# Shaping a minibinder for a Chloroflexia oxidoreductase

The target is a nitroreductase family deazaflavin-dependent oxidoreductase from a Chloroflexia bacterium.

Target sequence: MPFPRIVAKTNRYWTNPVARRLAGRFPPFILIRHIGRRSGRRYETPVWAFRQPDGFLIVLTYGPGAEWVRNLFTAGSCDGVYGGVTYALTEARIVESDPRSQPLPWFVQWAVGLIGVRHFLYVTARNPNEE

Starting 66-residue minibinder: QEREIVLRPNEEYSAEAIAIEEEQKRRLDEAERAVARLVAATGGSPELQLLLFTLRPLKMQEAPYD

Structure prediction before any mutation:
């Protein structure tokens, strides 16, 4: 197998229930609850989220074609657990941009630029228990 | 310079999309390892240490293929 390290050594964050619980409990991670667009299965994916006035900004580390991103756009919305609160995430949009022009800390801009990422997800977040 | 993109509706899982995602995983792993080696070899400046600990949480958004 030419890439045994990828298969054997991959830390599969989506299979780690402790990581999922912690991501939904504590900032700065959001637990994205998404529905498989083909299977209808429920998945939970922890993601580093950057708080915005109306919602969250997420660096699309693996691109706009990543599985959880496609599931989100197929459904049009999803739930996200952040700081122990479940938000309805809507109005998802992806921007292609130089990382240096995104409202991110400088060290995140630097890291994102180093790995060649240029896609960023914006979602509106609403707490159903608030107005 | 920012440009909103439109995802094509309901494009299923393709070999190309899988390959792109797997390549990005490799690039991120290689970047993390390279920075970790520099930190170990040089004692690591605060900037290099911060870079290393920034790359790690960026990796957490993996999801299984549906």
């Amino acid at each position: 197998m030419p890439f045994p390290r990828i298969v054997a050594k991959t830390n599969r964050y989506w299979t780690n229930p402790v990581a999922r619980r912690l991501a939904g409990r504590f900032p700065p991670f959001i637990l994205i609850r998404h529905i498989g667009r083909r299977s209808g299965r429920r998945y939970e994916t922890p993601v580093w989220a950057f708080r915005q006035p109306d919602g969250f900004l997420i660096v699309l580390t693996y691109g706009p074609g990543a599985e959880w991103v496609r599931n989100l756009f197929t459904a049009g919305s999803c739930d996200g657990v952040y700081g122990g609160v479940t938000y309805a995430l809507t109005e998802a949009r992806i921007v292609e941009s130089d990382p240096r022009s995104q409202p991110l800390p400088w060290f995140v801009q630097w890291a994102v630029g180093l790995i060649g990422v240029r896609h960023f997800l914006y979602v509106t977040a609403r707490n159903p228990n608030e107005e | 310079q920012e440009r909103e993109i439109v995802l094509r509706p309901n494009e299923e899982y393709s070999a190309e999309a899988i390959a792109i995602e797997e390549e990005q995983k490799r690039r991120l792993d290689e970047a993390e390892r390279a920075v970790a080696r520099l930190v170990a070899a040089t004692g690591g400046s605060p900037e290099l240490q911060l870079l290393l600990f920034t790359l790690r949480p960026l990796k957490m958004q993996e999801a299984p293929y549906d």

The site centers on a target loop carrying Thr61 and Tyr62, which both binder helices reach. The second helix also covers a hydrophobic patch including target Trp48, Phe107 and Ala111. The binder's opening loop follows the target strand around Ile94, and its tail lies near target Tyr43.

All structures and outcomes here are computed, with none measured. Each trial modifies the incumbent, the best design so far.

## 1. Asn10, Ala17 and Pro57

If the binder takes glycine in place of Asn10, tyrosine in place of Ala17 and serine in place of Pro57, predicted binding improves. Tyr17, in the first helix, rests against target Pro64, plausibly burying surface that alanine cannot reach. Ser57 keeps proline's partners, target Phe29 and Trp48, while Gly10 makes no lasting contact. All three replacements carry forward, their separate effects unknown.

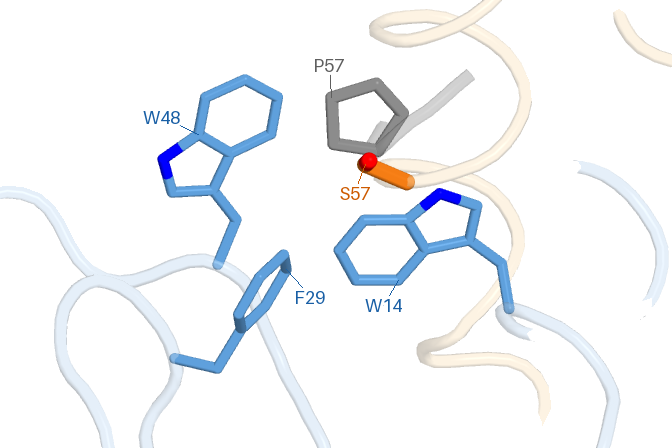
Serine (orange) in place of binder Pro57 (gray), with target Trp14, Phe29 and Trp48 (blue). Dashes in these pictures mark polar contacts in a single prediction; the text counts only contacts that most of the models share.

## 2. Glu21, Leu52 and Pro64

With tyrosine in place of Glu21, isoleucine in place of Leu52 and isoleucine in place of Pro64, the computed binding outlook is positive. Glu21 only grazes the central loop, whereas Tyr21 settles against target Tyr62 and Ala66, a surface that may suit a ring. Ile52 stays off the interface, and Ile64 still meets target Tyr43. This becomes the incumbent.

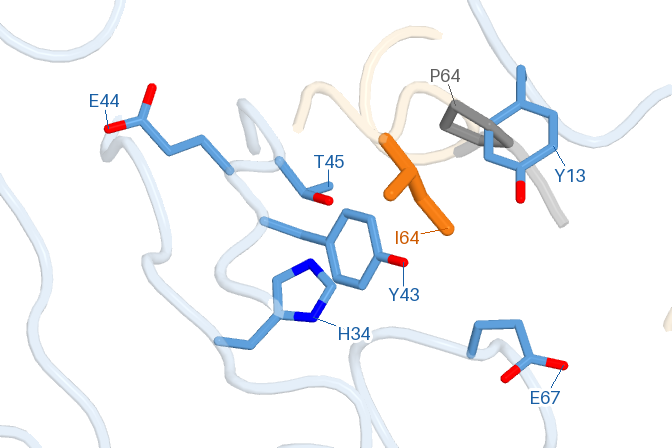
Isoleucine in place of binder Pro64, old binder overlaid on the new pose, near target Tyr43 and Thr45.

## 3. Glu4, Tyr21 and Met60

The variant with tryptophan in place of Glu4, phenylalanine in place of Tyr21 and glutamate in place of Met60 is expected to bind more weakly than the incumbent. Met60, in the second helix, lies against target Phe29 and Pro46. Glutamate abandons them, perhaps because charge is costly to bury there. Phe21 loses target Ala66, Trp4 retains target Arg93, and the binder shifts position.

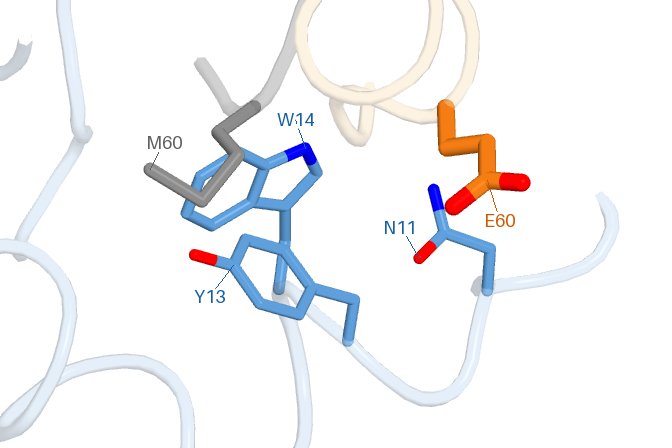
Glutamate in place of binder Met60, old binder overlaid on the new pose, with target Asn11, Tyr13 and Trp14.

## 4. Glu4, Glu22 and Tyr65

If histidine goes in place of Glu4, arginine in place of Glu22 and methionine in place of Tyr65, modelled binding suffers. In the tail, Met65 preserves backbone pairing with target Glu44 but loses tyrosine's hydrogen bond to the target Asn16 backbone and its contact with target Pro46, a plausible cost. His4 also lets go of target Arg93. Position 22 stays clear of the target.

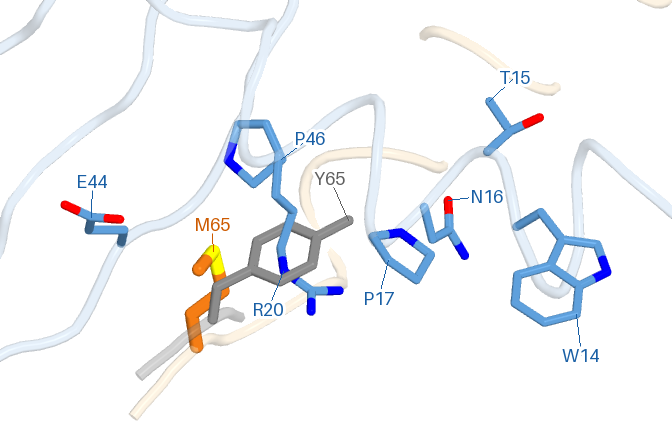
Methionine in place of binder Tyr65, with target Asn16, Arg20, Glu44 and Pro46.

## 5. Gln61

For tryptophan in place of Gln61, the predicted binding outlook is negative. Near the end of the second helix, glutamine hydrogen-bonds to the backbone of target Val59 and Thr61, and to the Thr61 side chain. Tryptophan gives up that network and leans toward target Thr15 and Pro46. This lone replacement suggests that the niche needs a slim polar group that both donates and accepts hydrogen bonds.

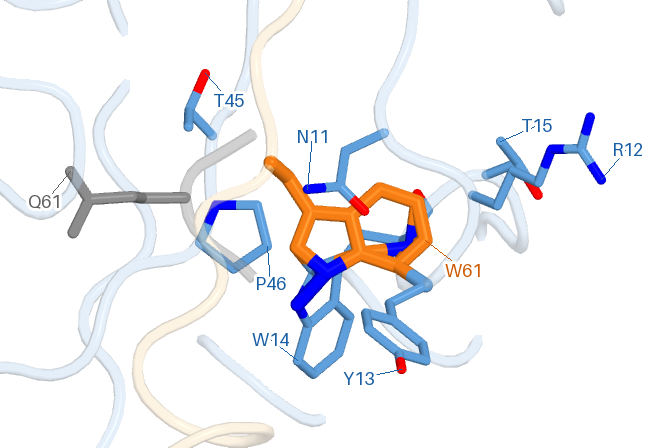
Tryptophan in place of binder Gln61, with target Thr15, Thr45 and Pro46.

## 6. Gln1, Leu7 and Leu58

The variant with methionine in place of Gln1, alanine in place of Leu7 and glutamine in place of Leu58 is predicted to bind less well. Alanine cannot reach Leu7's partners, target Pro64, Arg70, Phe73 and Ile94. Gln58 hydrogen-bonds to target Thr61 but leaves target Trp48, Val59 and Val112. Either loss of hydrophobic contact could be responsible, while position 1 remains peripheral.

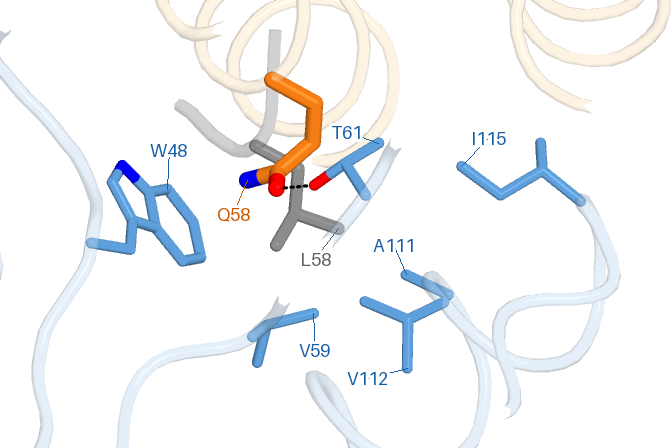
Glutamine in place of binder Leu58, with target Trp48, Val59, Thr61 and Val112.

## 7. Ile20, Lys25 and Leu51

If the binder has threonine in place of Ile20, phenylalanine in place of Lys25 and arginine in place of Leu51, the prediction is impaired binding. Arg51 keeps target Trp110 but trades target Ala111 and Leu114 for Trp106, and its charge may sit poorly on this greasy helix. Thr20 loses only faint contacts. Phe25 adds target Ile6 and Thr10 without rescuing the combination.

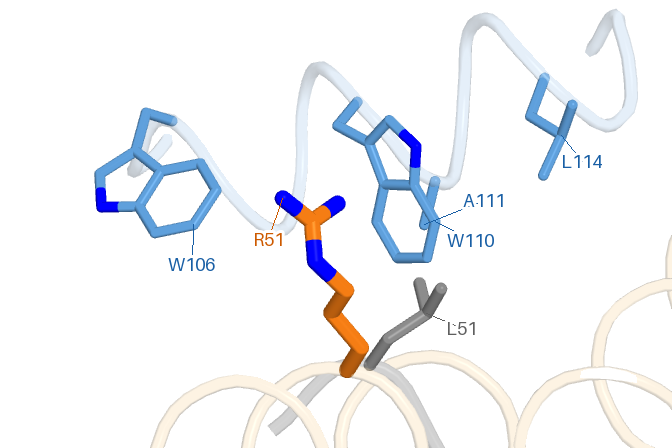
Arginine in place of binder Leu51, with target Trp106, Trp110, Ala111 and Leu114.

## 8. Tyr13

With proline in place of Tyr13, the modelled binding outlook is favorable. In the loop before the first helix, tyrosine hydrogen-bonds to target Arg37 and Glu67. Proline instead nestles against target Gly65 and Arg70, and the binder's Asp66 backbone gains a hydrogen bond to target Arg20. A stiffer, closer-fitting loop may outweigh the lost bonds. Pro13 joins the incumbent.

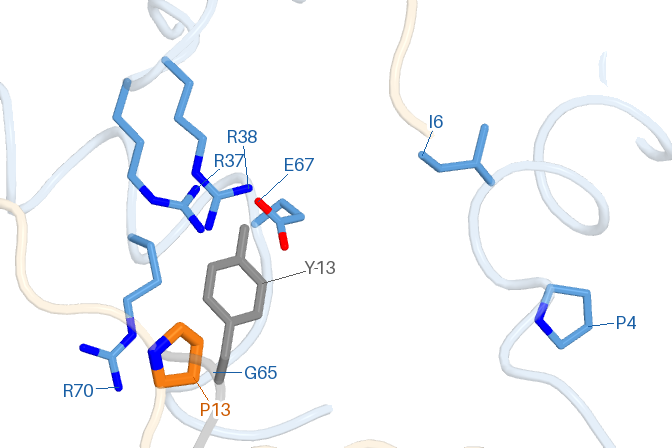
Proline in place of binder Tyr13, with target Arg37, Gly65, Glu67 and Arg70.

## 9. Glu4, Leu50 and Glu62

The variant with phenylalanine in place of Glu4, phenylalanine in place of Leu50 and tyrosine in place of Glu62 is expected to bind far more weakly. The binder moves on the target, and its position 62 loses a hydrogen bond to the target's Tyr62. Phe50 exchanges target Trp106 for Pro28, and Phe4 finds no stable partner. The added bulk may be incompatible with the previous fit.

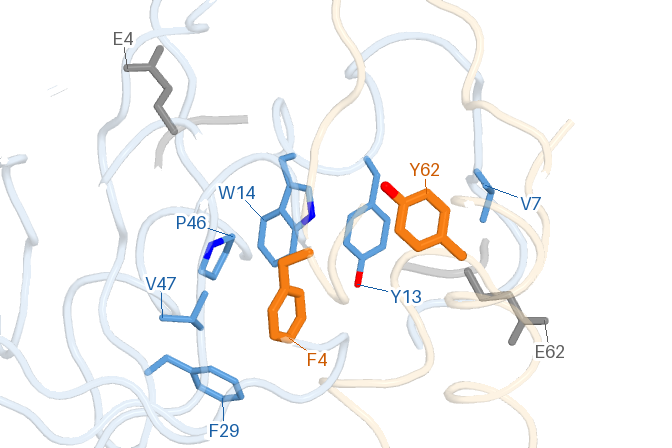
Tyrosine in place of binder Glu62 and phenylalanine in place of Glu4, old binder overlaid, with target Val7, Trp14 and Phe29.

## 10. Ile5, Glu62 and Tyr65

If glutamate goes in place of Ile5, and leucine in place of both Glu62 and Tyr65, predicted binding falls sharply. Both ends lose their backbone pairing, position 5 with target Ile94 and position 65 with target Glu44. Leu62 leaves target Tyr62 as the binder repositions. Loosening both ends at once could explain the size of the drop.

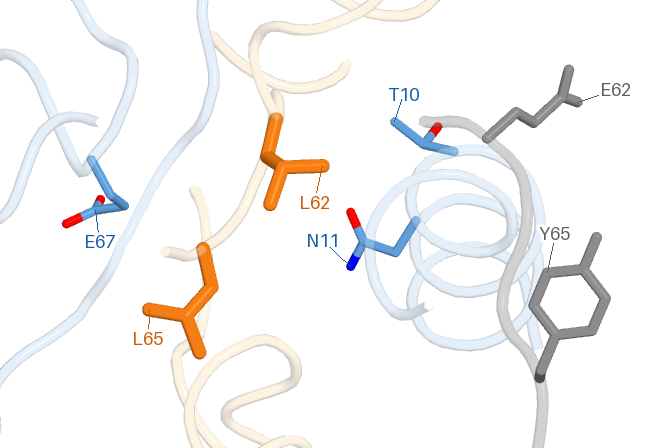
Leucine in place of binder Tyr65 and Glu62, old binder overlaid, with target Thr10, Asn11 and Glu67.

## 11. Tyr21, Leu28 and Thr54

For phenylalanine in place of Tyr21, tryptophan in place of Leu28 and leucine in place of Thr54, the computed binding outlook is unfavorable. Thr54 fits among target Trp48, Phe107, Val108 and Ala111, but leucine retains only Trp48. Trp28 adds a hydrogen bond to the target Thr61 backbone, and Phe21 loses target Arg5. The larger residues at 28 and 54 may lever the second helix off its patch.

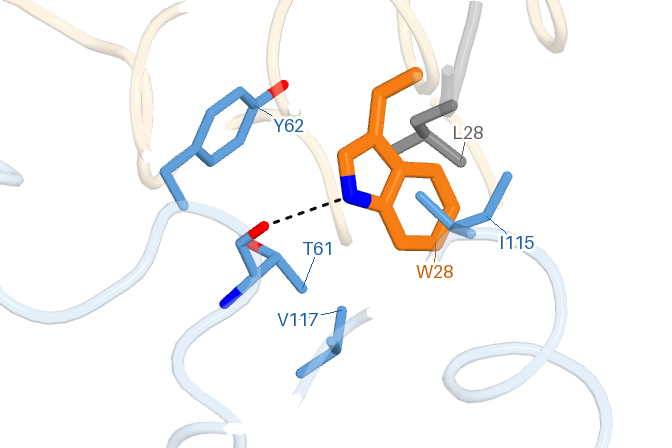
Tryptophan in place of binder Leu28, with target Thr61, Tyr62, Ile115 and Val117.

## 12. Glu62

The variant with leucine in place of Glu62 is predicted to bind on par with the incumbent, which stays. Leucine still lies against target Tyr62, so glutamate's hydrogen bond to that residue appears dispensable. The large drop in trial 10 therefore probably involves the replacements at binder positions 5 and 65.

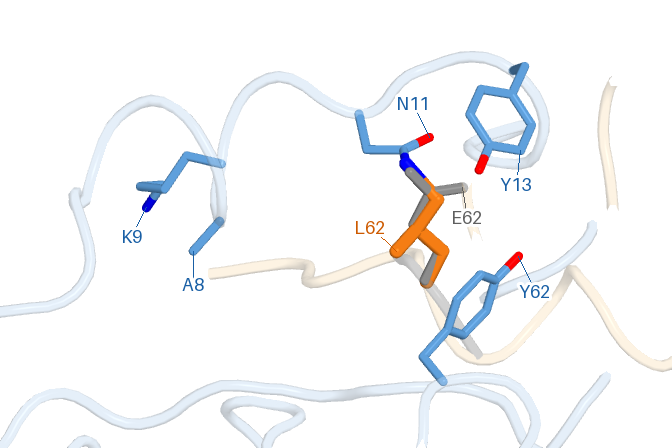
Leucine in place of binder Glu62, with target Lys9, Tyr13 and Tyr62.

## 13. Pro9, Arg27 and Leu51

If the binder takes serine in place of Pro9, histidine in place of Arg27 and methionine in place of Leu51, modelled binding weakens. Ser9 gains a hydrogen bond to target Thr74 as binder Gly10 loses its own. His27 still bonds to the target Ile115 backbone but no longer presses against that residue, and Met51 loses target Leu114. These small changes reveal no clear cause.

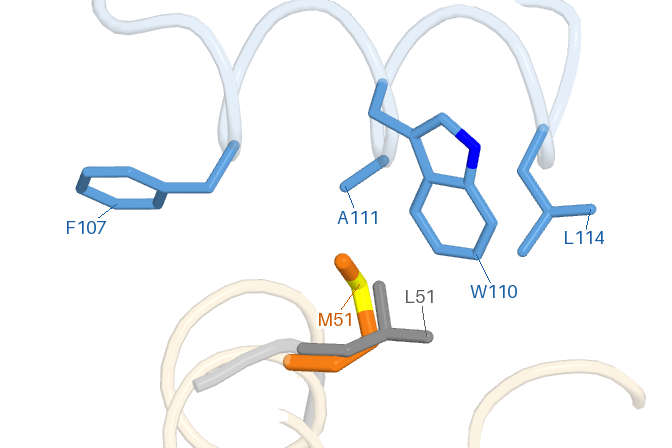
Methionine in place of binder Leu51, with target Trp110, Ala111 and Leu114.

## 14. Arg27, Phe53 and Glu62

With glutamine in place of Arg27, methionine in place of Phe53 and glutamine in place of Glu62, the predicted binding outlook is neutral. Gln27 and Gln62 stay against target Ile115 and Tyr62, respectively, without the former hydrogen bonds, suggesting that close contact suffices. Position 53 hardly engages either way. The incumbent is kept.

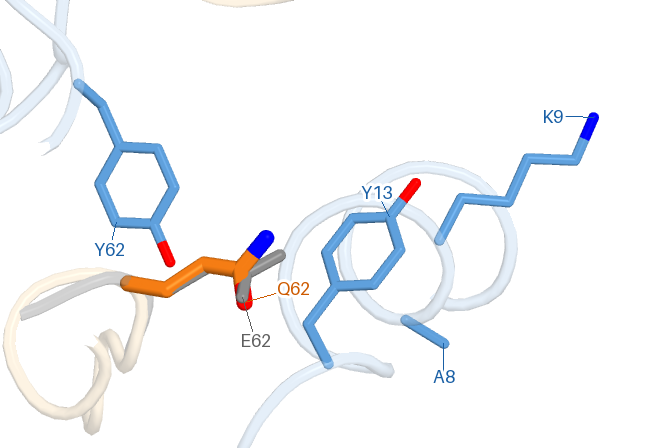
Glutamine in place of binder Glu62, with target Lys9, Tyr13 and Tyr62.

## 15. Leu28, Ile64 and Tyr65

The variant with alanine in place of Leu28 and proline in place of both Ile64 and Tyr65 is expected to bind less tightly. Pro65 loses tyrosine's contacts, including the pairing with target Glu44, perhaps because proline lacks a backbone NH and restricts the tail's shape. Binder Pro64 still meets target Tyr43, while Ala28 keeps target Ile115 but loses Tyr62.

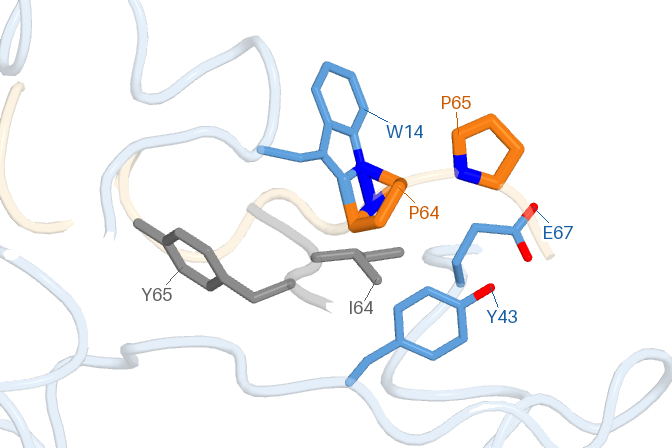
Proline in place of binder Tyr65 and Ile64, old binder overlaid, with target Trp14, Tyr43 and Glu67.

## 16. Glu62, Ile64 and Tyr65

If proline goes in place of Glu62, Ile64 and Tyr65, computed binding is severely impaired. The tail again loses its pairing. In addition, Pro62 disengages and neighboring Gln61 loses its hydrogen bond to the target Thr61 side chain. Since position 62 tolerates leucine and glutamine, proline may be distorting the helix end, though it is not tested alone.

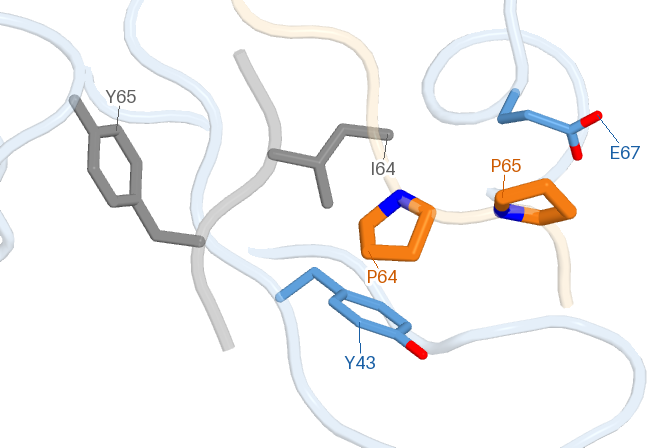
Proline in place of binder Tyr65 and Ile64, old binder overlaid, with target Tyr43 and Glu67.

## 17. Leu51

For phenylalanine in place of Leu51, the modelled binding outlook is about unchanged, and leucine stays. The ring keeps target Trp110 while giving up target Ala111 and Leu114. Hydrophobic contact with Trp110 may be enough, so losing Leu114 is unlikely by itself to explain trials 7 and 13.

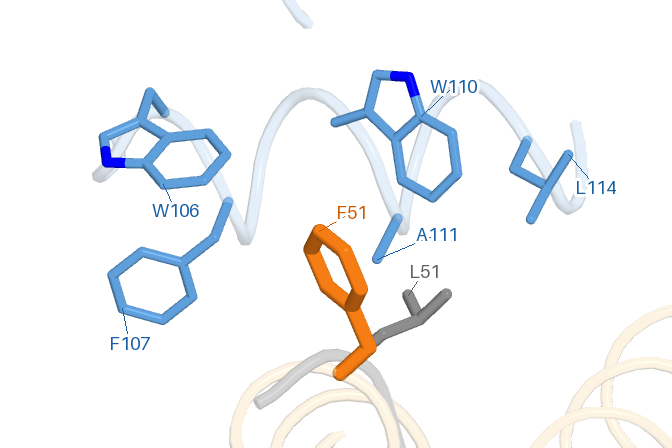
Phenylalanine in place of binder Leu51, with target Trp110, Ala111 and Leu114.

## What this target wants

The best design comes from trial 8 and carries Gly10, Pro13, Tyr17, Tyr21, Ile52, Ser57 and Ile64. Its interface is modelled with confidence, and its predicted binding is far better than that of the starting design.

Final sequence: QEREIVLRPGEEPSAEYIAIYEEQKRRLDEAERAVARLVAATGGSPELQLLIFTLRSLKMQEAIYD

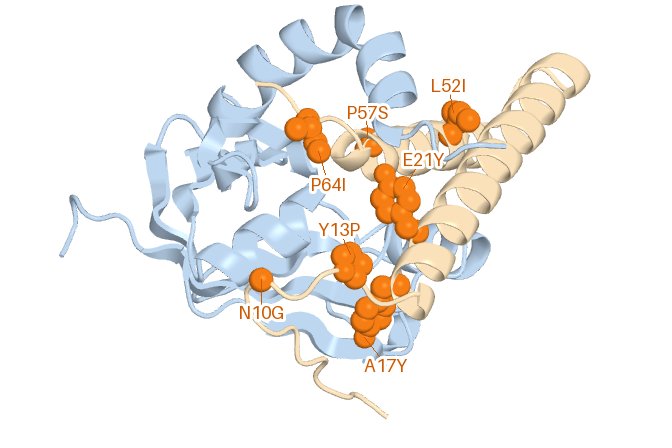
The final complex, with the target pale blue, the binder pale orange and side chains that differ from the start as orange spheres.

At the target's central loop, the predictions favor glutamine at binder position 61 for its hydrogen bonds, and proline over tyrosine at 13. Single replacements support both choices.

Evidence elsewhere comes mostly from combined replacements and is less certain. It favors tyrosines at 17 and 21 against that same loop, hydrophobic side chains at 5, 7, 58 and 60, and compact threonine at 54. In the tail it favors Tyr65, with its backbone paired to target Glu44. Position 51 accepts leucine or phenylalanine, and 62 accepts glutamate, glutamine or leucine.

The predictions argue against charges at binder positions 5, 51 and 60, extra bulk at 54 and 61, and proline at 62 or 65. They favor a binder whose helices stay seated while both ends remain paired with the target's strands.